The target was a DUF4019 domain-containing protein from Rhodanobacteraceae.

Target sequence: MLVKFLLPALLLSTAVAANAQQAAKAPAPTAQAANTLTPEQQAQLAKQNQQMAQAATQVAQQIDQNQAGDIWDGASTVAKSVATRDAFIKQAATDRKTLGSVKTRTVEAVTRTQSNGQKIPAGEYINVVFATTFSKEAQPVRELVSFHLDGDNTWRLAGYTVH

Starting sequence of the 92-residue minibinder: MTREELREAVEEFAEGLKEILESLARRGDIDVFIENDNYVQIRMRFEDDDGEEDELRMSFSFLDKKSVPLIFHFMLNFLAALFDDDDDDDDD

A model of the two together, with the target as the first chain:
Amino acid sequence: MLVKFLLPALLLSTAVAANAQQAAKAPAPTAQAANTLTPEQQAQLAKQNQQMAQAATQVAQQIDQNQAGDIWDGASTVAKSVATRDAFIKQAATDRKTLGSVKTRTVEAVTRTQSNGQKIPAGEYINVVFATTFSKEAQPVRELVSFHLDGDNTWRLAGYTVH
Amino acid sequence: MTREELREAVEEFAEGLKEILESLARRGDIDVFIENDNYVQIRMRFEDDDGEEDELRMSFSFLDKKSVPLIFHFMLNFLAALFDDDDDDDDD
């Protein structure tokens, strides 16, 4: 029952991103405008996807190098409100300990969630999903790096999970 | 992978997720858009416990059909946790 609240970093890392950044800039009152992207909005989405994929790659590479503590120190306040530095480091190490070294890492999806703060912490989330081949795994494993848009308009780490 | 294979996987994803959301949002509606064979936008409008309108927006940019089942599985777990009635009164 309360396990999902005891693992809020996992919940945040599995959150589905919404196109909230464009929703904040687009006219909010019409459902049709919110559901249909102009060519300019599509280009902005693609640019943001690329930037967030690059940021997520850097996060994952620092975790590869046993630098999860440095990643945590720059994490979003939402991550820091629900987890500790030591818990994050321990969870990342546990998730990675049997996988070996990275051979390839490829972005497979970028997802977005906008929440009004009802069931999940309020805000905008972007998740980047990788397919990653590890030396001790026969099949690709999925990594998910989650970001939250903090109040200073900076995307910061909200979670990291391996599946 | 062809664009048609990706589109088919994305359409199946969107249809399945819409059905789950419709079963969860009893007094709301679900809008789904698919663009460019790989982008899905879902908007769920529903009433919260106080009867006020609330909104959850989700979007998905898929680059490979192989991540579609993974993301669908994550969404099922996310929605189960989000709409799970942990406060269910078994005596009600």
């Amino acid at each position: 029952m309360l396990v999902k609240f005891l693992l809020p970093a996992l919940l945040l890392s599995t959150a589905v991103a919404a196109n909230a950044q464009q929703a904040a800039k687009a006219p909010a009152p019409t459902a049709q405008a919110a559901n249909t992207l102009t060519p300019e909005q599509q280009a902005q989405l693609a640019k943001q996807n690329q930037q967030m994929a690059q940021a997520a790659t850097q996060v994952a590479q620092q975790i590869d190098q046993n630098q999860a503590g440095d990643i945590w120190d720059g994490a979003s306040t939402v991550a820091k409100s629900v987890a500790t530095r030591d818990a994050f480091i321990k969870q990342a190490a546990t998730d990675r300990k049997t996988l070996g070294s990275v051979k390839t890492r490829t972005v497979e999806a970028v997802t977005r969630t906008q929440s009004n703060g009802q069931k999940i912490p309020a805000g905008e989330y972007i998740n980047v999903v990788f397919a990653t081949t590890f030396s001790k795994e026969a099949q690709p494993v999925r990594e998910l790096v989650s970001f939250h848009l903090d109040g200073d308009n900076t995307w910061r780490l909200a979670g990291y999970t391996v599946h | 992978m062809t664009r048609e294979e990706l589109r088919e996987a994305v359409e199946e994803f969107a249809e399945g997720l819409k059905e789950i959301l419709e079963s969860l949002a009893r007094r709301g509606d679900i809008d789904v858009f698919i663009e460019n064979d790989n982008y899905v936008q879902i908007r769920m409008r529903f009433e919260d416990d106080d009867g006020e309108e609330d909104e959850l927006r989700m979007s998905f940019s898929f680059l490979d059909k192989k991540s579609v089942p993974l993301i669908f599985h994550f969404m099922l777990n996310f929605l189960a946790a989000l709409f799970d009635d942990d406060d269910d009164d078994d005596d009600d």

All structures and outcomes described here were predicted by a structural model and, though plausible, were not verified by measurement.

## Variant 1: V68A

The predicted effect of V68A on binding, judged against the starting design, was a reduction. Val68, in the binder's second helix, had made no persistent contact with the target, and the alanine variant could not be docked reliably. No lost contact explained this, although the smaller side chain may have weakened the binder's own core. The starting sequence remained the working design.

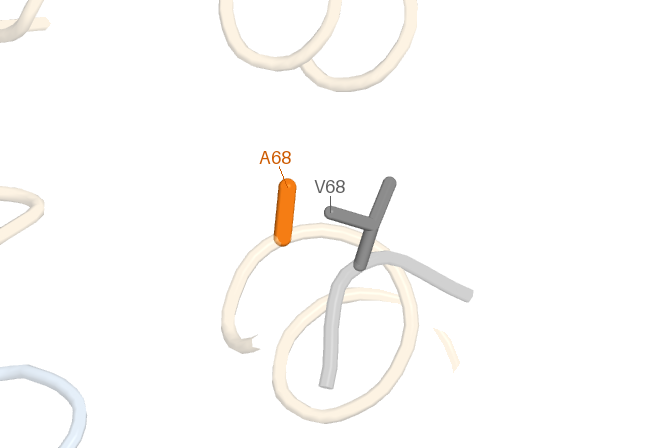
Close-up of V68A, with the old side chain in gray and the new one in orange; target residues, blue in these views, are too distant to appear here. Throughout, dashed lines are the polar contacts of just the one model drawn; only those that persist from model to model count as bonds in the text.

## Variant 2: L63V

With L63V, the binder was predicted to hold the target less firmly. Leu63, in the loop after the binder's third strand, had rested against target Val107 and Glu108 and formed a backbone hydrogen bond with Glu108. With the shorter, β-branched valine, the binding mode became uncertain. Valine may have fitted less well in this particular background, and it was not kept.

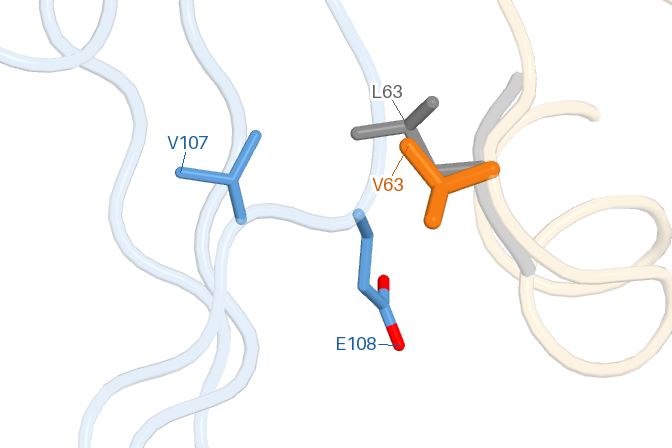
Close-up of L63V with target Val107 and Glu108.

## Variant 3: E35I + K66E + L70R

E35I + K66E + L70R appeared to impair predicted binding. Glu35, in the binder's first strand, had hydrogen-bonded to target Gln42. In the second helix, Lys66 had grazed target Glu108 and Arg142, and Leu70 had leaned on Arg142.

No dependable complex emerged. Isoleucine cannot make a side-chain hydrogen bond, and both helix mutations risked placing like charges together: Glu66 near Glu108, and Arg70 near Arg142. Any of these could have contributed, and none was retained.

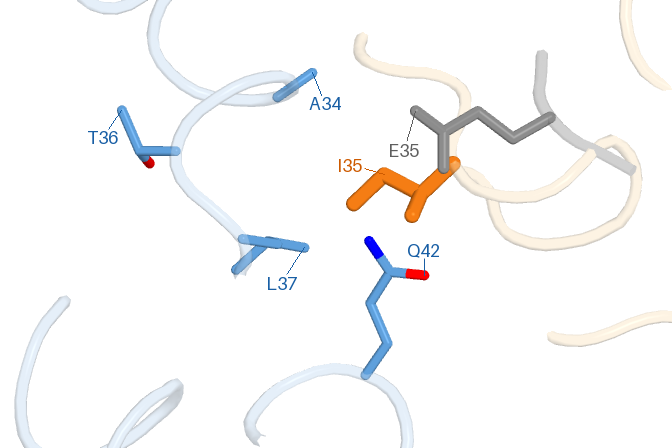
Close-up of E35I with target Ala34, Thr36, Leu37 and Gln42.

## Variant 4: R57Q + I71H + L82V

R57Q + I71H + L82V was likely detrimental to binding relative to the working design. Binder Arg57, in the third strand, had contacted target Gln114 and paired with its backbone. In the second helix, Ile71 had covered target Thr111 and Val129, while Leu82 had touched Lys119 and hydrogen-bonded to it through the main chain.

The variant's position on the target was unresolved. A polar histidine or a shorter valine may have loosened the helix contacts, but the individual effects were inseparable. The working design was unchanged.

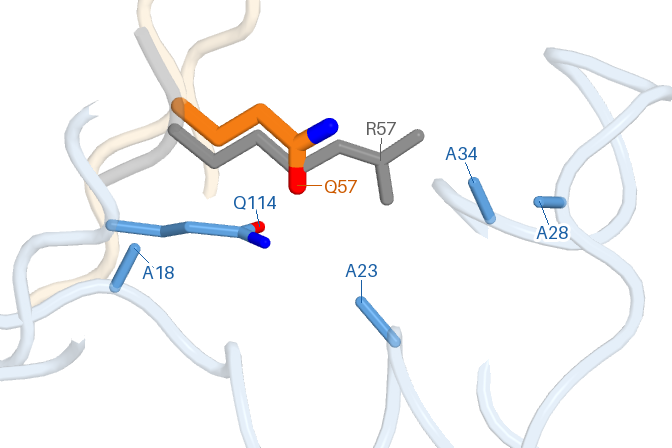
Close-up of R57Q, laid onto the earlier design's pose, with target residues including Ala34 and Gln114.

## Variant 5: S61D

S61D was a clear winner, with a large gain in predicted binding. Ser61, in the binder's third strand, had hydrogen-bonded to Asn49 in a target helix and paired with the backbone of Val110 in a target strand. Aspartate preserved both bonds, although it no longer nestled against Val110.

The binder also shifted. Its Phe46 met target Lys119, and Asp54 bonded to that residue's backbone, while Arg26 came close to the lysine's like charge. Binder Glu35 lost its bond to Gln42, and Tyr39 left Leu37 and Leu45. The carboxylate may have been a better hydrogen-bond acceptor for Asn49, or the benefit may have come from the repositioning. This variant became the working design.

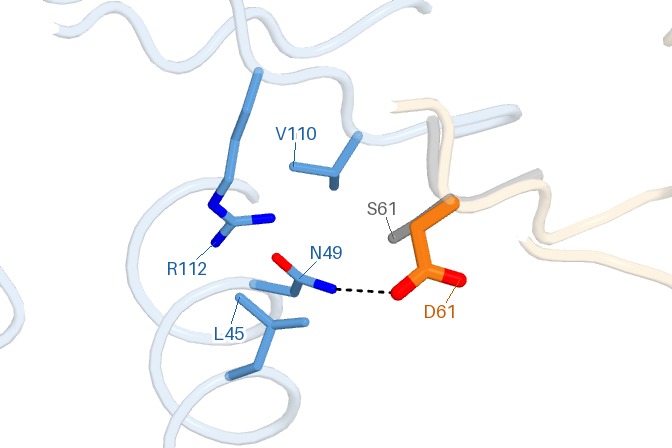
Close-up of S61D with target Leu45, Asn49, Val110 and Arg112.

## Variant 6: A81E

A81E gave what was likely a far poorer binder than the working design. Ala81, in the binder's second helix, had no lasting contact with the target, yet glutamate left the complex poorly defined. The contacts offered no explanation, though a larger, charged side chain might have disturbed the helix's packing. Alanine was kept.

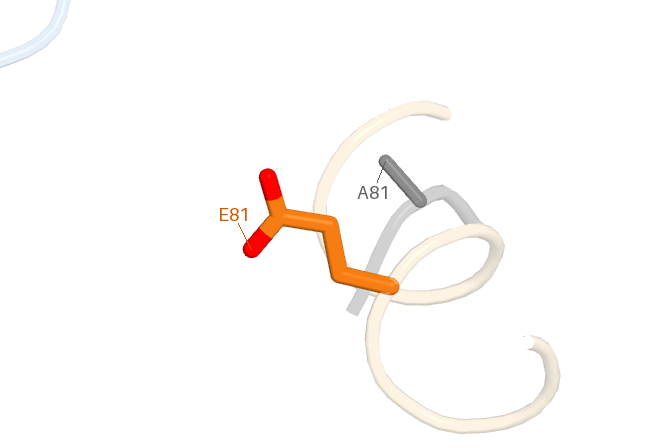
Close-up of A81E, laid onto the earlier design's pose, with no target residue near enough to be drawn.

## Variant 7: E35D + R43H + I71F

The computed effect of E35D + R43H + I71F on binding was a large reduction. In the working design, Glu35 only brushed target Thr36, Arg43 in the second strand had no steady partner, and Ile71 lay against target Glu108. The variant had no reliable binding mode. Since Ile71 was the most engaged of these residues, crowding by phenylalanine was a plausible but unproven cause. The set was discarded.

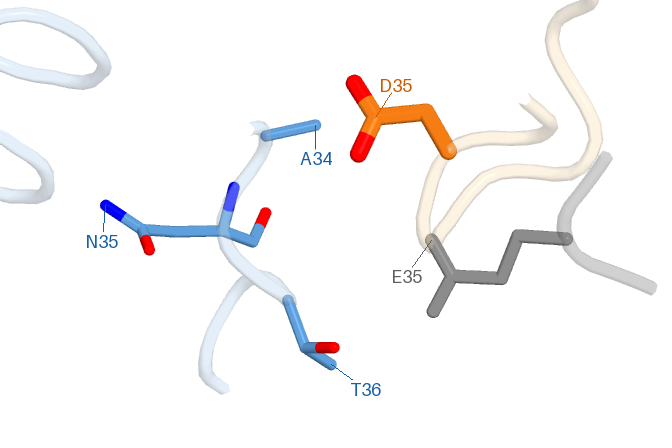
Close-up of E35D, laid onto the earlier design's pose, with target Ala34, Asn35 and Thr36.

## Variant 8: L24R + R57I + D86A

With L24R + R57I + D86A, the binder was expected to hold the target less firmly. Position 24, in the binder's first helix, stayed out of the interface. Ile57 maintained the backbone pairing with target Gln114, and Ala86, in the second helix, touched Lys119 as aspartate had.

The binder moved, bringing its Tyr39 onto target Ala34 and its Gln41 onto Ala31. These contacts did not account for the decline. Removing a negative charge beside Lys119, or replacing a leucine that may support the fold, could have been responsible. None of the mutations was carried forward.

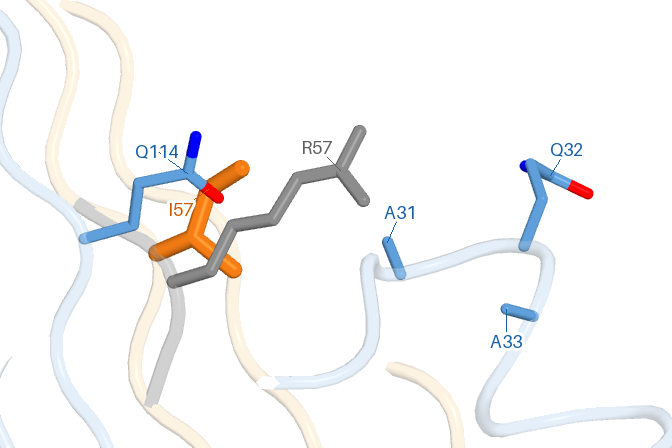
Close-up of R57I with target Ala31, Gln32, Ala33 and Gln114.

## Variant 9: D64E + F74Y + D86L

D64E + F74Y + D86L appeared to impair predicted binding severely. Binder Asp64, in the loop, had only skimmed target Glu108, whereas Glu64 pressed against it and formed a backbone hydrogen bond. Tyr74, in the second helix, kept phenylalanine's contacts with target Arg142, Leu144 and His163 and added a hydrogen bond to Thr161. Leu86 reached Ile120 as well as Lys119.

As the binder shifted, its Tyr39 met target Leu45, and Phe62 and Ile71 met Ala109. The added contacts may have been outweighed by repulsion between the glutamates, burial of the tyrosine hydroxyl or loss of the acid near Lys119. The working design stood.

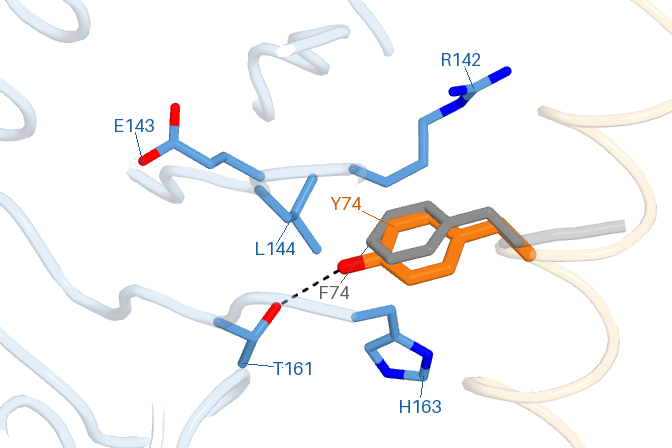
Close-up of F74Y with target Arg142, Leu144, Thr161 and His163.

## Variant 10: S59D

S59D was likely detrimental to binding relative to the working design. Like serine, Asp59 in the binder's third strand paired with the backbone of target Arg112, but it formed no salt bridge with the arginine. The binder shifted, and its Leu56 gained contact with Thr113. Aspartate is generally a poor strand former, and here it may have paid that cost without a compensating side-chain bond. Serine was retained.

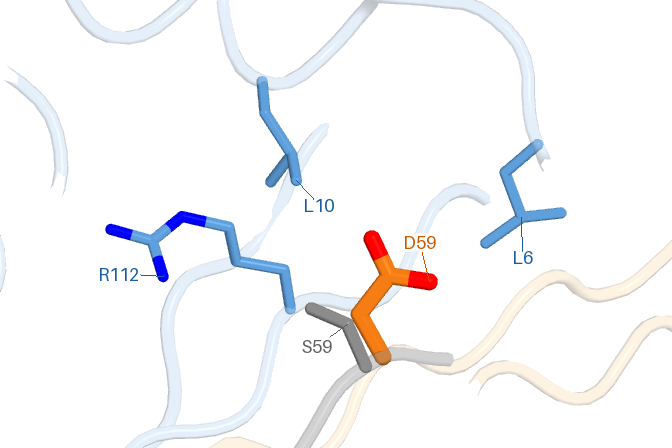
Close-up of S59D with target Leu6, Leu10 and Arg112.

## Variant 11: R57L + L63V + D86S

R57L + L63V + D86S lost heavily in predicted binding. Binder Arg57 had paired with the backbone of target Gln114, Leu63 had contacted Val107 and Glu108, and Asp86 had sat against Lys119. The variant could not be placed with confidence, and it was dropped. It was the third unfavorable variant to remove Asp86, which suggested a role for that charge, although other mutations accompanied the change each time.

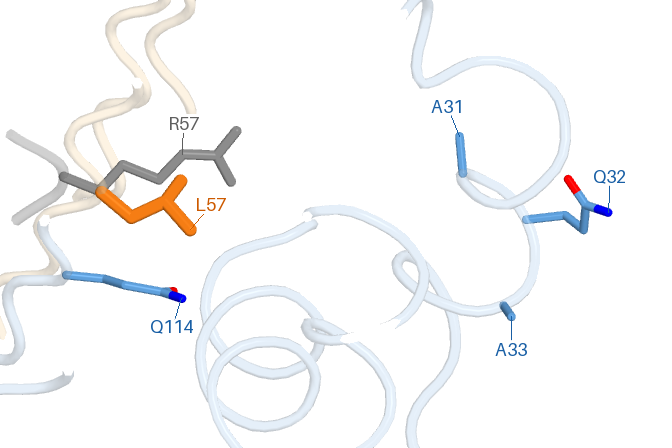
Close-up of R57L with target Ala31, Gln32, Ala33 and Gln114.

## Variant 12: F74K

F74K gave a binder likely on par with the working design. Binder Phe74 had lain against target Arg142, Leu144 and His163, and lysine retained only the Arg142 contact. The aromatic ring therefore seemed dispensable, perhaps because lysine's aliphatic stem provided some packing while its charge stayed in solvent. With no predicted gain, phenylalanine remained.

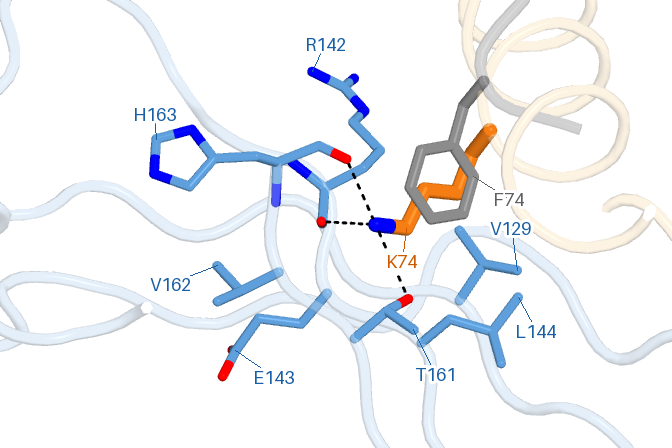
Close-up of F74K with target residues including Arg142, Leu144 and His163.

## Variant 13: S67Y

The predicted effect of S67Y on binding was a steep reduction. Ser67, in the binder's second helix, had fitted closely against target Glu108 and hydrogen-bonded to it. With tyrosine, no credible arrangement of the complex was found. The ring was probably too large for this space and would have displaced its hydroxyl from the position serine's had occupied. The mutation was not kept.

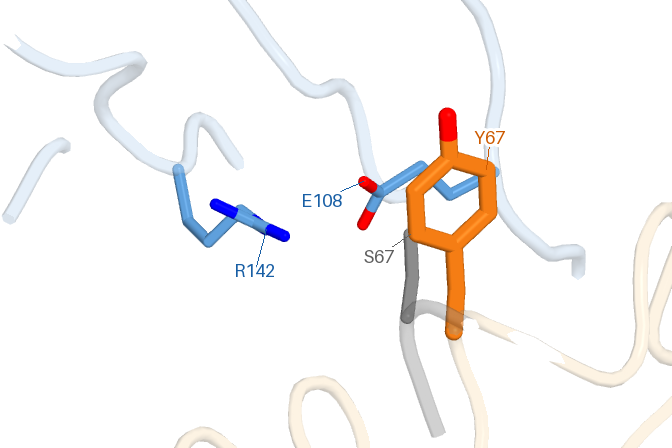
Close-up of S67Y with target Glu108 and Arg142.

## Variant 14: L63F + F74R + F83Y

With L63F + F74R + F83Y, the modelled binder held the target much less firmly. Binder Leu63 had adjoined target Val107 and Glu108, Phe74 had covered the patch around Leu144, and Phe83, in the second helix, had flanked Lys119. The binding mode became indeterminate.

Because lysine had been tolerated at position 74, loss of that ring or gain of a positive charge seemed an insufficient explanation. Added bulk at position 63 was one alternative. The working design again stayed as it was.

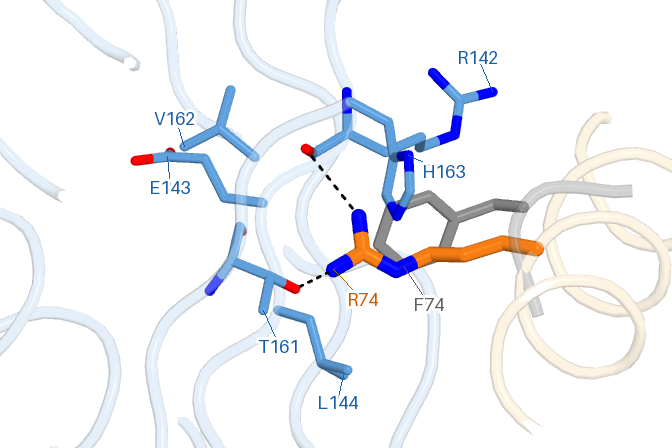
Close-up of F74R with target residues including Arg142, Leu144, Thr161 and His163.

## Variant 15: R26Y + R57T + L63V

R26Y + R57T + L63V appeared to improve predicted binding. Arg26, in a binder loop, had placed a positive charge near target Lys119, whereas Tyr26 lay against the lysine and hydrogen-bonded to it. Thr57, a residue well suited to strands, kept the backbone pairing with Gln114. Val63 preserved leucine's contacts with Val107 and Glu108, including the backbone bond, and the binder shifted.

Replacing a repulsion with a hydrogen bond was the most evident possible cause, but R26Y was not tested alone. L63V had been unfavorable by itself in the starting design, so its effect either depended on context or was outweighed here. All three mutations entered the working design.

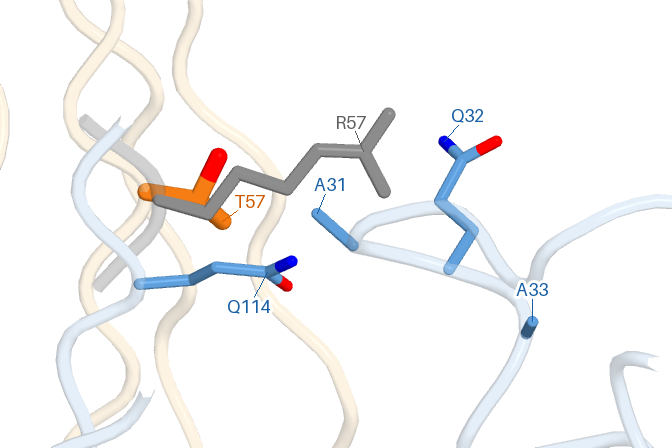
Close-up of R57T with target Ala31, Gln32, Ala33 and Gln114.

## The final design

The best design carried R26Y + R57T + S61D + L63V. It had a confidently modelled interface and was predicted to bind far better than the starting design.

Final sequence: MTREELREAVEEFAEGLKEILESLAYRGDIDVFIENDNYVQIRMRFEDDDGEEDELTMSFDFVDKKSVPLIFHFMLNFLAALFDDDDDDDDD

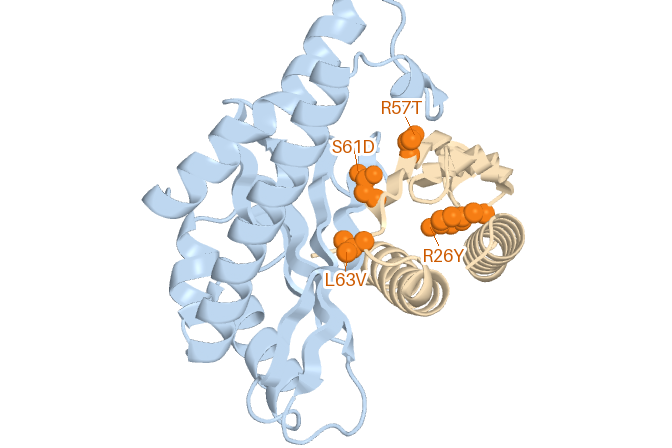
The whole final complex, with the target in pale blue, the binder in pale orange and the side chains that differ from the start as orange spheres.

## What the predictions favored

The predictions favored a binder strand running along the target's own, with binder residues 55, 57, 59, 61 and 63 bonded to the backbones of Asn116, Gln114, Arg112, Val110 and Glu108, respectively. Aspartate at position 61, bonded to target Asn49, gave the only gain traceable to a single mutation. Serine was preferred to aspartate at 59. Threonine at 57 and valine at 63 were compatible with the pairing, without evidence that either helped alone.

The binder's second helix supplied a mostly nonpolar face, with Phe74, Met75 and Phe78 on target Leu144 and Leu82 on Ile120, although position 74 also accepted lysine. Beside target Glu108, the predictions favored a small hydrogen-bonding serine at 67, and both variants that replaced the neighboring Ile71 fared worse. Target Lys119 was best accommodated by aromatic and acidic partners: binder Tyr26, Phe46 and Phe83 lay against it, and Asp86 and Asp87 formed salt bridges.

The predictions argued against bulk at position 67 and, more tentatively, against positive charge or the removal of acids near Lys119. They also disfavored shrinking Val68 or placing glutamate at 81, even though neither position steadily touched the target.